Interviewer: The site on the bacterial large ribosomal subunit protein bL9 is mostly strands, with an exposed tryptophan and valines beside hydroxyl groups and charges. How can a nanobody cover the greasy parts while satisfying the polar ones?

The target sequence is: MRVILRTDVPKLGKTGEICEVSAGYARNFLLPQHLAYPATPGAEAKVADEQRIKQRRVEKEHRSLLELAGQLRDVSLTIAVTVGAQDQLYGSVNEREIVEALKQEYSIELEEKNLKLEEPIRQLGVYRVPVRLAENVESMVTVWVVKSDGQHQS

The starting nanobody is: QVKLEESGGGLVQAGRSLRLSCAASEHTFSSLNLGWFRQAPGKERESVAVIFSRGGYTSYADSVKGRFTISRDNAKKTLYLQMNSLKPEDTAVYYCAAHRPRRGSRLSWGQGTQVTVSS

Predicted structure:
């Protein structure tokens, strides 16, 4: 019996694939659980339409990510820190601080996993932090870690 | 927007020196943080050196420490990069950049100057 999968089914196939299965497996499991439906001419037309919509959505998302990648390359964050001797930070700047600064200063929402910071930043300077937005969409942000103006001695 | 123009690039033999300049048309030049970045073909632009507006603090990429010196002349509104002991891996387009140290500022870039180091 030929069926079209509604979702990824382990060891059988992926969403939208046409699979040949036993009639019992289809009638007693796949169809009642809404994991698949019969591969009729109407069902094939529906699958083709769903694939067209999905493809258009993927293309839109890719274009949006490319635009964001361009924006990020022009981003320049200032993170003010307190330092001790030899310009070493008392703490560090990590992905969390960078994500928060992007949100607060630019209204850009990223996740920490999008940033490819190998080690927390522990010195003053300028850093180009790699950003991965998708498998094939990469960018950079510039982070200026500067000395705080304040002399906050209690 | 800060307008930036680099000069001083060219073809030079390994072991030799070059001095890059970056002229700015910004009245508040002394308040800017400034830097040199470089981009080799097929690679991302990377930071080379930075000089902060206050205190003249400088920082260098590990690959150029001891060979390159960043400096600024606020009266001439000019940023410099002295590049000594040049290596073929220093071959890149060099960009100057200006950063106004306030929230939401964007980095201003020059158009770049080519530096090519032959062995």
């Amino acid at each position: 019996m030929r069926v079209i999968l509604r979702t990824d089914v382990p060891k059988l196939g992926k969403t939208g694939e046409i699979c040949e299965v036993s009639a019992g497996y289809a009638r007693n499991f796949l169809l009642p659980q809404h994991l698949a439906y019969p591969a009729t001419p109407g069902a094939e037309a529906k699958v083709a339409d769903e694939q067209r919509i999905k493809q258009r959505r993927v293309e839109k998302e890719h274009r949006s990510l490319l635009e964001l990648a361009g924006q990020l390359r022009d981003v320049s964050l200032t993170i003010a820190v307190t330092v001790g001797a030899q310009d070493q930070l008392y703490g560090s700047v990590n992905e969390r601080e960078i994500v928060e600064a992007l949100k607060q200063e630019y209204s850009i929402e990223l996740e920490e996993k999008n940033l490819k910071l190998e080690e927390p930043i522990r010195q003053l300077g300028v850093y180009r932090v790699p950003v991965r937005l998708a498998e094939n969409v990469e960018s950079m942000v510039t982070v200026w870690v500067v000395k705080s103006d304040g002399q906050h001695q209690s | 927007q800060v307008k930036l123009e680099e000069s001083g690039g060219g073809l030079v033999q390994a072991g030799r020196s070059l001095r890059l300049s970056c002229a700015a048309s910004e009245h508040t030049f002394s308040s800017l943080n400034l830097g040199w970045f470089r981009q080799a073909p097929g690679k991302e632009r990377e930071s080379v050196a930075v000089i902060f507006s206050r205190g003249g603090y400088t920082s260098y990429a590990d690959s150029v420490k001891g060979r390159f010196t960043i400096s600024r002349d606020n009266a001439k509104k000019t940023l410099y990069l002295q590049m000594n002991s040049l290596k073929p891996e220093d071959t890149a387009v060099y960009y100057c950049a200006a950063h106004r140290p306030r929230r939401g500022s964007r980095l201003s870039w020059g158009q770049g100057t080519q530096v090519t180091v032959s062995s």

Designer: It has to match shape and chemistry together. All structures and outcomes here are computed predictions, with nothing measured at the bench. Numbering runs sequentially along each chain, without an antibody scheme. Each step is compared with the baseline, the best design so far.

Interviewer: What does S105→P do in the binder's CDR3?

Designer: S105 makes a backbone hydrogen bond with target Y106. The variant ranks lower, and no reliable pose emerges. Proline lacks an amide hydrogen and restricts the backbone, either of which could disrupt that contact.

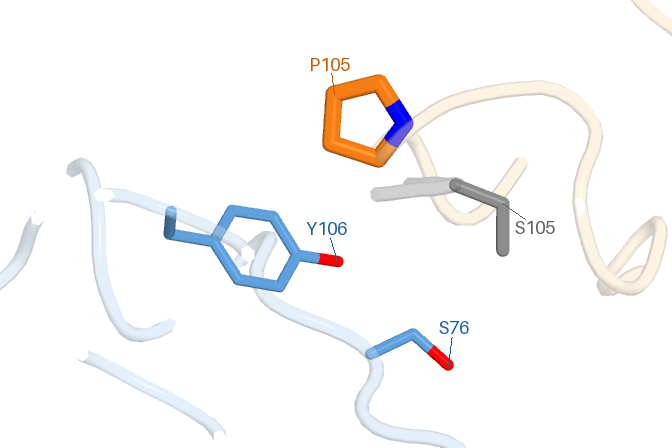
S105→P laid onto the earlier pose near target S76 and Y106, with the old side chain gray, the new one orange and target residues blue. Here and below, any dashes link polar atoms that lie close in one sampled model; the description keeps to bonds found in a majority of the models.

Interviewer: And R54→I, in CDR2?

Designer: R54 only grazes target D149. The ranking is essentially unchanged. Isoleucine grazes it too, so the arginine's charge probably contributes little here.

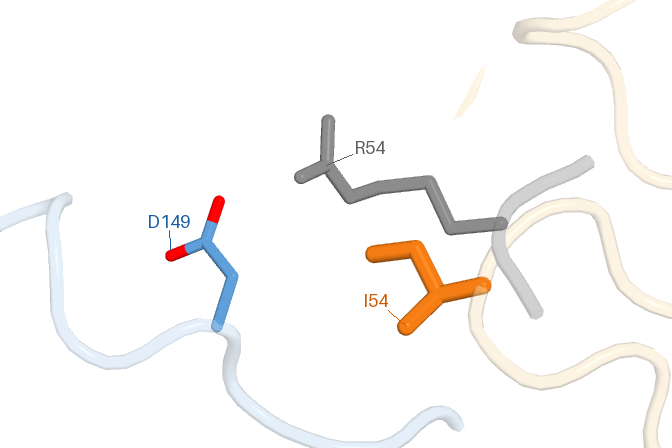
R54→I beside target D149.

Interviewer: What about G35→Y, R103→I and G104→L together?

Designer: G35, in CDR1, scarcely reaches target W144. In CDR3, R103 rests against target E105, while G104 skims E105 and Y106. The predicted effect is negative, with no dependable pose. Replacing glycines with bulky residues may cause crowding, but no single substitution can be blamed.

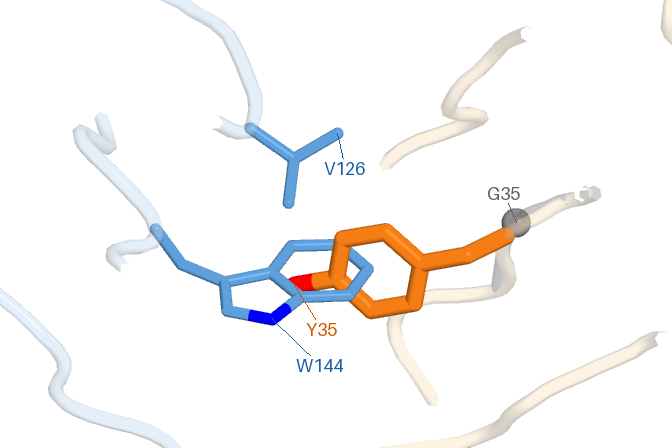
G35→Y laid onto the earlier pose, with target V126 and W144.

Interviewer: Suppose we combine F52→I, Y57→F and H99→Q.

Designer: In CDR2, F52 covers target G125, W144 and V146, while Y57 lies against D87 and L124, hydrogen-bonding to the L124 backbone. H99, in CDR3, hydrogen-bonds to target S76 and T78 and presses against S76 and W144. The combination ranks about level. I52 retains W144 and V146, F57 contacts L124 and G125 without the hydrogen bond, and Q99 reproduces the histidine's contacts. Glutamine's amide seems a workable polar substitute.

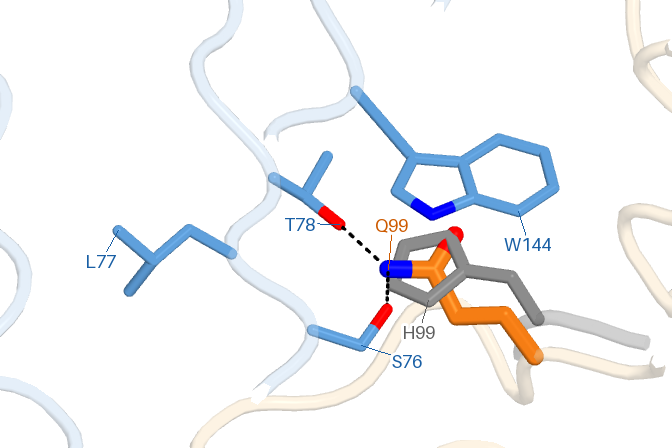
H99→Q with target S76, L77, T78 and W144.

Interviewer: How does S59→A fare?

Designer: This CDR2 serine just brushes target L124 and G125. The predicted effect is neutral. Alanine sits similarly, suggesting that the hydroxyl is dispensable.

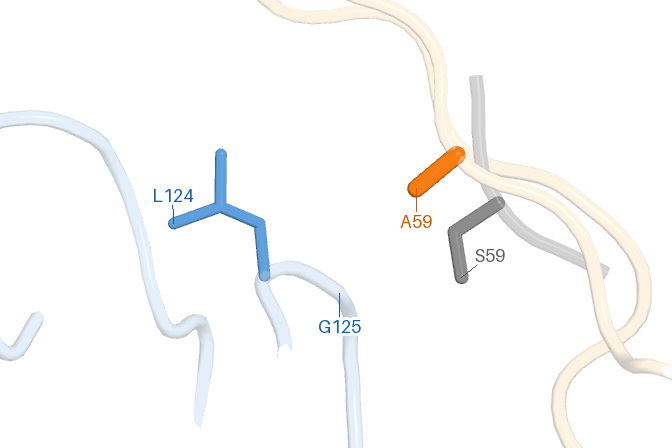
S59→A near target L124 and G125.

Interviewer: What happens with G35→R alone?

Designer: The glycine has only its faint contact with target W144. Arginine ranks lower and leaves the pose uncertain. I infer that there is little room for a long, charged side chain here.

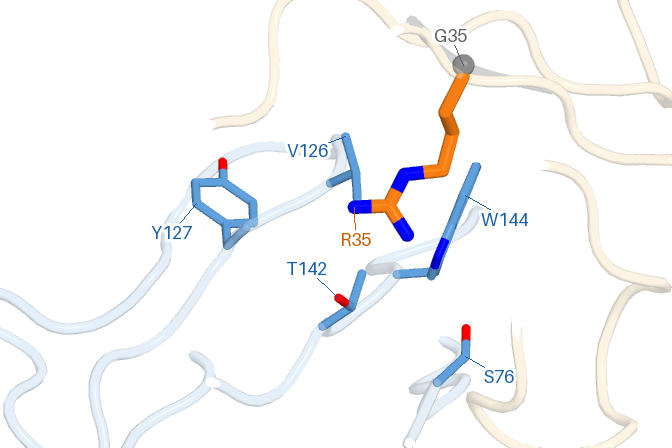
G35→R laid onto the earlier pose, with target S76, V126, Y127, T142 and W144.

Interviewer: And L34→S with R54→L and H99→T?

Designer: L34, in CDR1, is marginally in contact with target W144, as R54 is with D149. H99 bonds to target S76 and T78. Together they leave the ranking much the same. S34 stays marginal, and L54 settles against D149. T99 loses the T78 bond but keeps the S76 bond and W144 packing, which may suffice. The starting design remains the baseline.

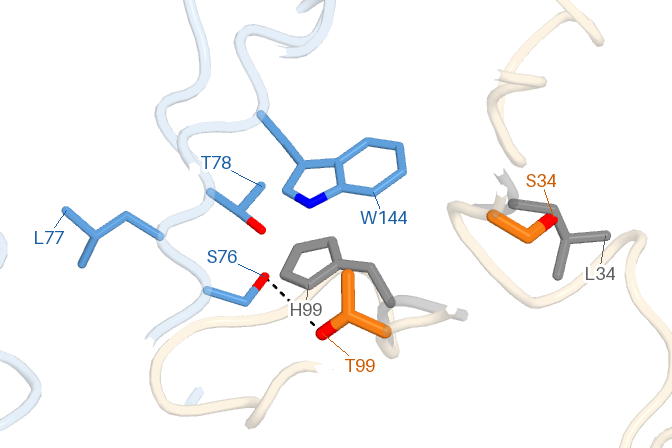
H99→T and L34→S with target S76, L77, T78 and W144.

Interviewer: What does V50→A do?

Designer: V50, in CDR2, sits against target V126 and W144. The variant ranks far higher and becomes the baseline. A50 keeps V126 but no longer packs against W144, while binder R106 gains a salt bridge with target D74. Trimming the valine may relieve crowding and let the surfaces settle together, CDR3 included.

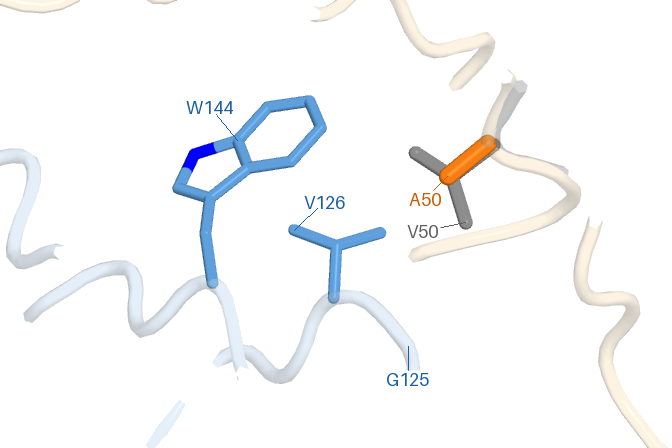
V50→A with target G125, V126 and W144.

Interviewer: With A50 in place, what about Y57→E?

Designer: Y57 now rests against target D87 and L124. The ranking hardly moves. Glutamate reaches target K147 instead and forms a salt bridge, plausibly trading aromatic packing for a charge pair of similar value.

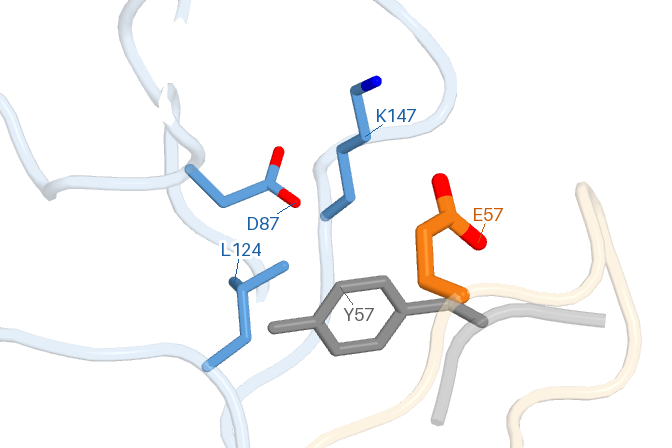
Y57→E with target D87, L124 and K147.

Interviewer: And H99→L?

Designer: The histidine bonds to the target's S76 and T78 hydroxyls and lies against W144. Here the predicted effect is negative. Leucine keeps only the W144 packing. Binder R106 also loses its contact and salt bridge with target D74, and binder R103 loses a hydrogen bond to the backbone of target Q104. Polar bonding at 99 probably helps position the whole loop.

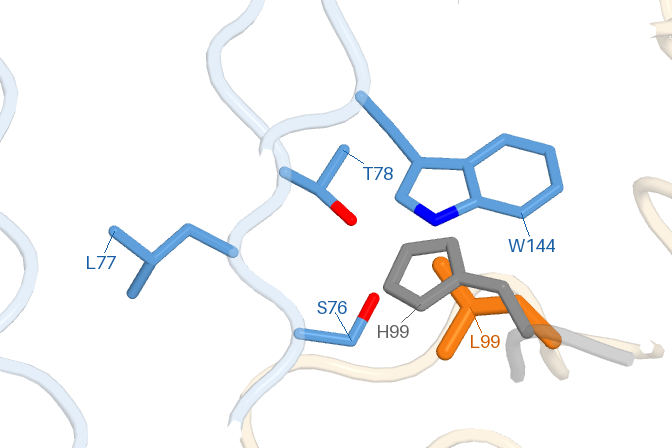
H99→L with target S76, L77, T78 and W144.

Interviewer: How about S105→K?

Designer: The serine's link to target Y106 runs through the backbone. Lysine ranks about the same. That bond survives, and binder F52 picks up target V145. Taken with the proline result, this suggests that backbone geometry matters more than the side chain.

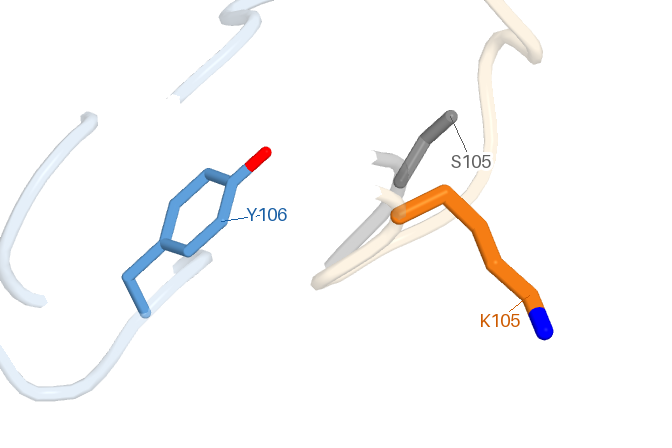
S105→K beside target Y106.

Interviewer: What follows from R54→T, Y57→R and H99→A together?

Designer: In this baseline, R54 forms a salt bridge with target D149, Y57 contacts D87 and L124, and H99 engages S76, T78 and W144. The variant ranks far lower, and the pose shifts. T54, R57 and A99 merely brush target K147, D87 and T78, respectively. Binder S47 loses its hydrogen bond to the backbone of target V126, and binder R106 leaves target D74 for Y106. Removing the polar group at 99 is a plausible cause, though the other substitutions may contribute.

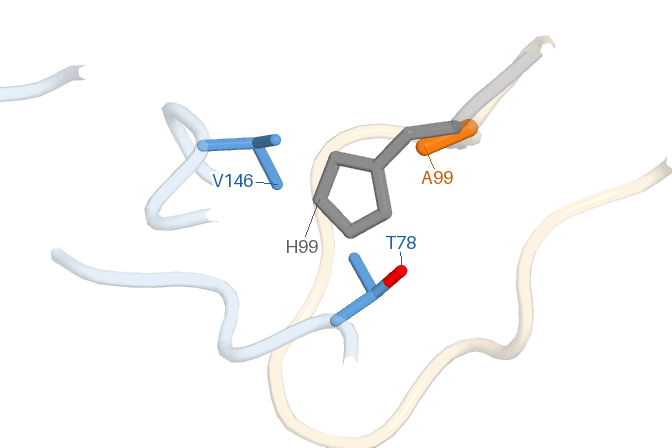
H99→A with target T78 and V146, the old binder laid onto the new pose.

Interviewer: What about L107→D, in CDR3?

Designer: L107 lies against target S76, T142 and W144, with a backbone-to-backbone hydrogen bond to D74. The predicted effect is positive, so D107 joins A50 in the baseline. Aspartate gives up the D74 and T142 contacts but hydrogen-bonds to S76 and W144. Binder H99 also gains a hydrogen bond to W144, while losing its packing against S76. A carboxylate likely suits this spot because both the serine hydroxyl and the tryptophan's ring NH can donate hydrogen bonds.

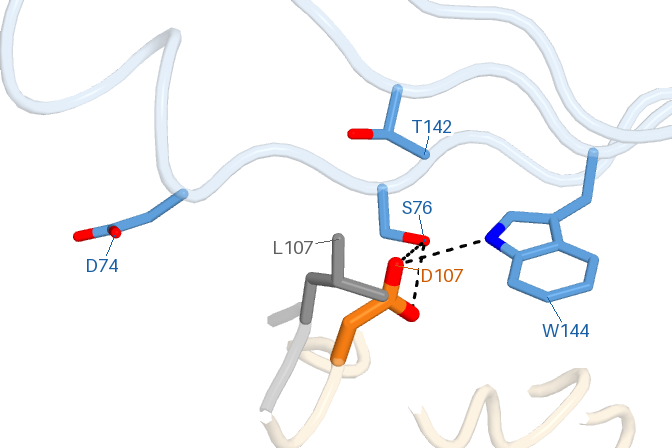
L107→D with target D74, S76, T142 and W144.

Interviewer: And L34→K?

Designer: The leucine hardly reaches target W144. There is no appreciable change in rank. Lysine is just as peripheral, so this side chain probably has little direct role. The baseline keeps L34.

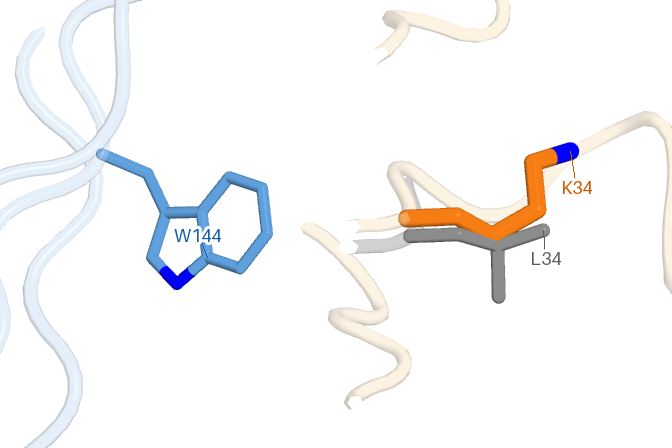
L34→K near target W144.

Interviewer: What if L34→K comes with F52→L and G104→P?

Designer: L34 skims target W144, F52 covers G125, W144 and V146, and G104 lightly touches E105 and Y106. This design ranks higher, and all three substitutions carry forward. L52 contacts target L124, W144 and V146, while binder A50 now reaches G125. K34 still skims W144, and P104 only grazes E105. Leucine may fit the hydrophobic patch better, and proline may steady CDR3. K34 was neutral alone, but the contributions within this combination can't be separated.

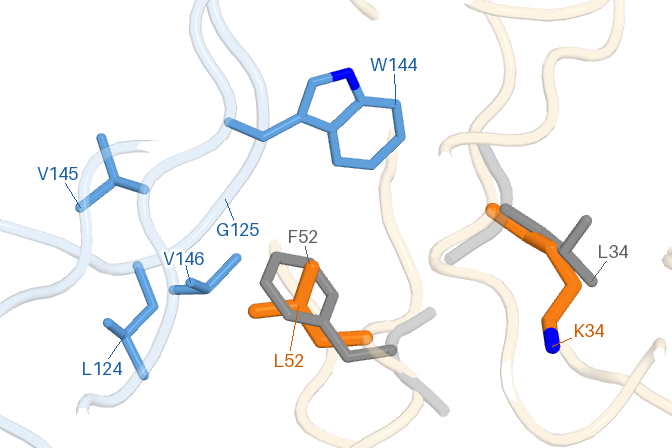
F52→L and L34→K with target L124, G125, W144, V145 and V146.

Interviewer: How does R54→K compare?

Designer: R54 now hydrogen-bonds to the backbone of target S148 and rests against D149. The two rank roughly alike, so arginine stays. Lysine makes a salt bridge with D149 instead, apparently an even exchange.

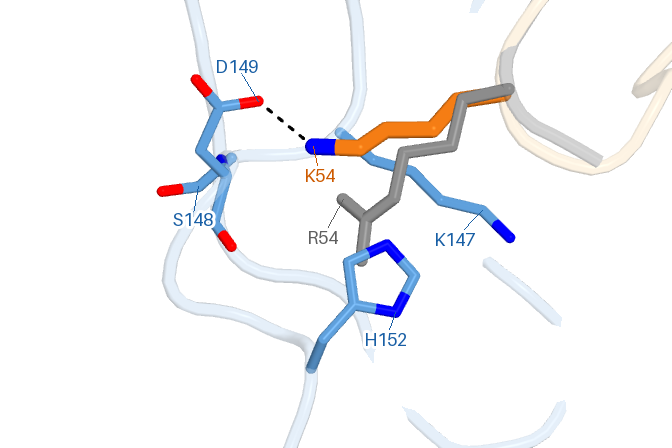
R54→K with target K147, S148, D149 and H152.

Interviewer: And K34→M, Y57→V and D107→M together?

Designer: K34 brushes target W144, Y57 lies against D87 and L124, and D107 hydrogen-bonds to S76 and W144. The combination ranks lower. M34 remains peripheral, V57 keeps only L124, and M107 returns to the contacts leucine made. Binder H99 loses its bond to target W144, and A50 loses G125. Dismantling the polar network around W144 is a likely cost, though the other substitutions could share responsibility.

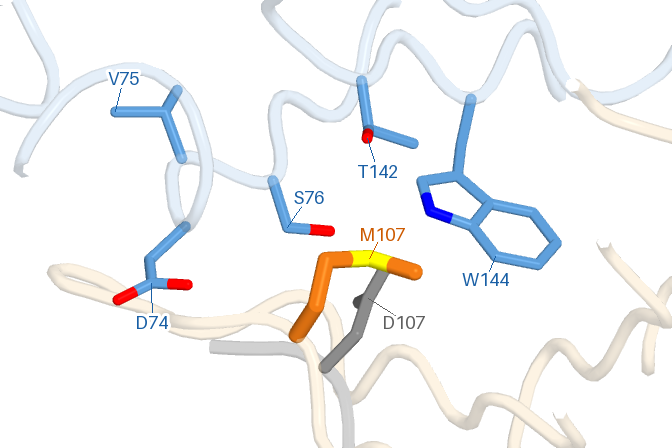
D107→M with target D74, V75, S76, T142 and W144.

Interviewer: What about K34→D, G35→H and H99→M?

Designer: K34 and G35 only skirt target W144, while H99 hydrogen-bonds to S76, T78 and W144. The predicted effect is strongly negative, and no trustworthy pose remains. Bulk at 35 and a nonpolar residue at 99 both echo earlier setbacks, although neither is isolated here.

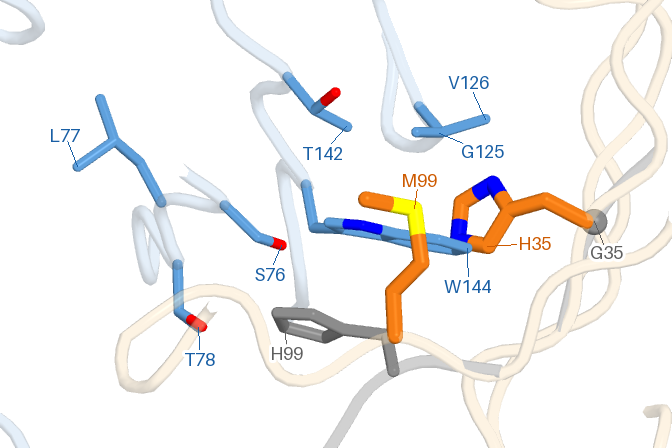
H99→M and G35→H laid onto the earlier pose, with target S76, L77, T78, G125, V126, T142 and W144.

Interviewer: Which design comes out best overall?

Designer: The one carrying L34→K, V50→A, F52→L, G104→P and L107→D. It ranks far higher than the start, and its interface is predicted with confidence.

Its sequence is: QVKLEESGGGLVQAGRSLRLSCAASEHTFSSLNKGWFRQAPGKERESVAAILSRGGYTSYADSVKGRFTISRDNAKKTLYLQMNSLKPEDTAVYYCAAHRPRRPSRDSWGQGTQVTVSS

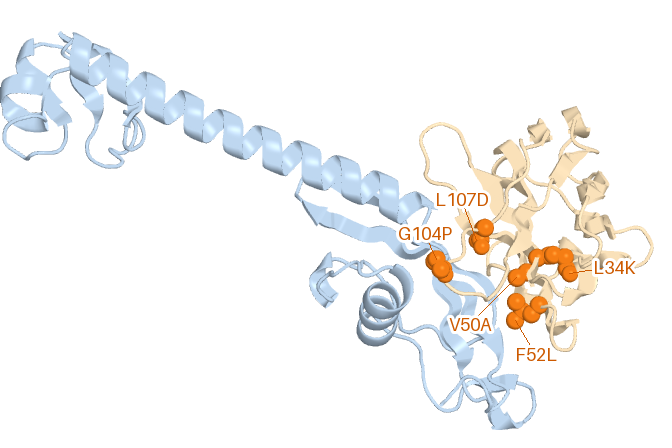
The final complex, with the target pale blue, the binder pale orange and the side chains that differ from the start as orange spheres.

Interviewer: So what does this target want from a binder?

Designer: The predictions favor a close, uncrowded fit around target W144. That means a small residue at binder position 50, over target G125 and V126, and a hydrophobic one at 52, against L124, W144 and V146. Toward target S76, T78 and W144, they favor hydrogen-bonding side chains: histidine at 99 and aspartate at 107. Glutamine and threonine at 99 are tolerated in the combinations tried.

Binder N33 and the framework complete the modelled interface, though no step tests them. N33 touches target W144, F37 covers V126, R128 and W144, E44 pairs with R73, and R45 and S47 hydrogen-bond to the strand carrying R128 and V126.

Binder positions 34, 54, 57 and 59 appear more forgiving. The predictions argue against bulk in place of G35, proline at 105, a nonpolar side chain at 99, and a return to hydrophobic residues at 107.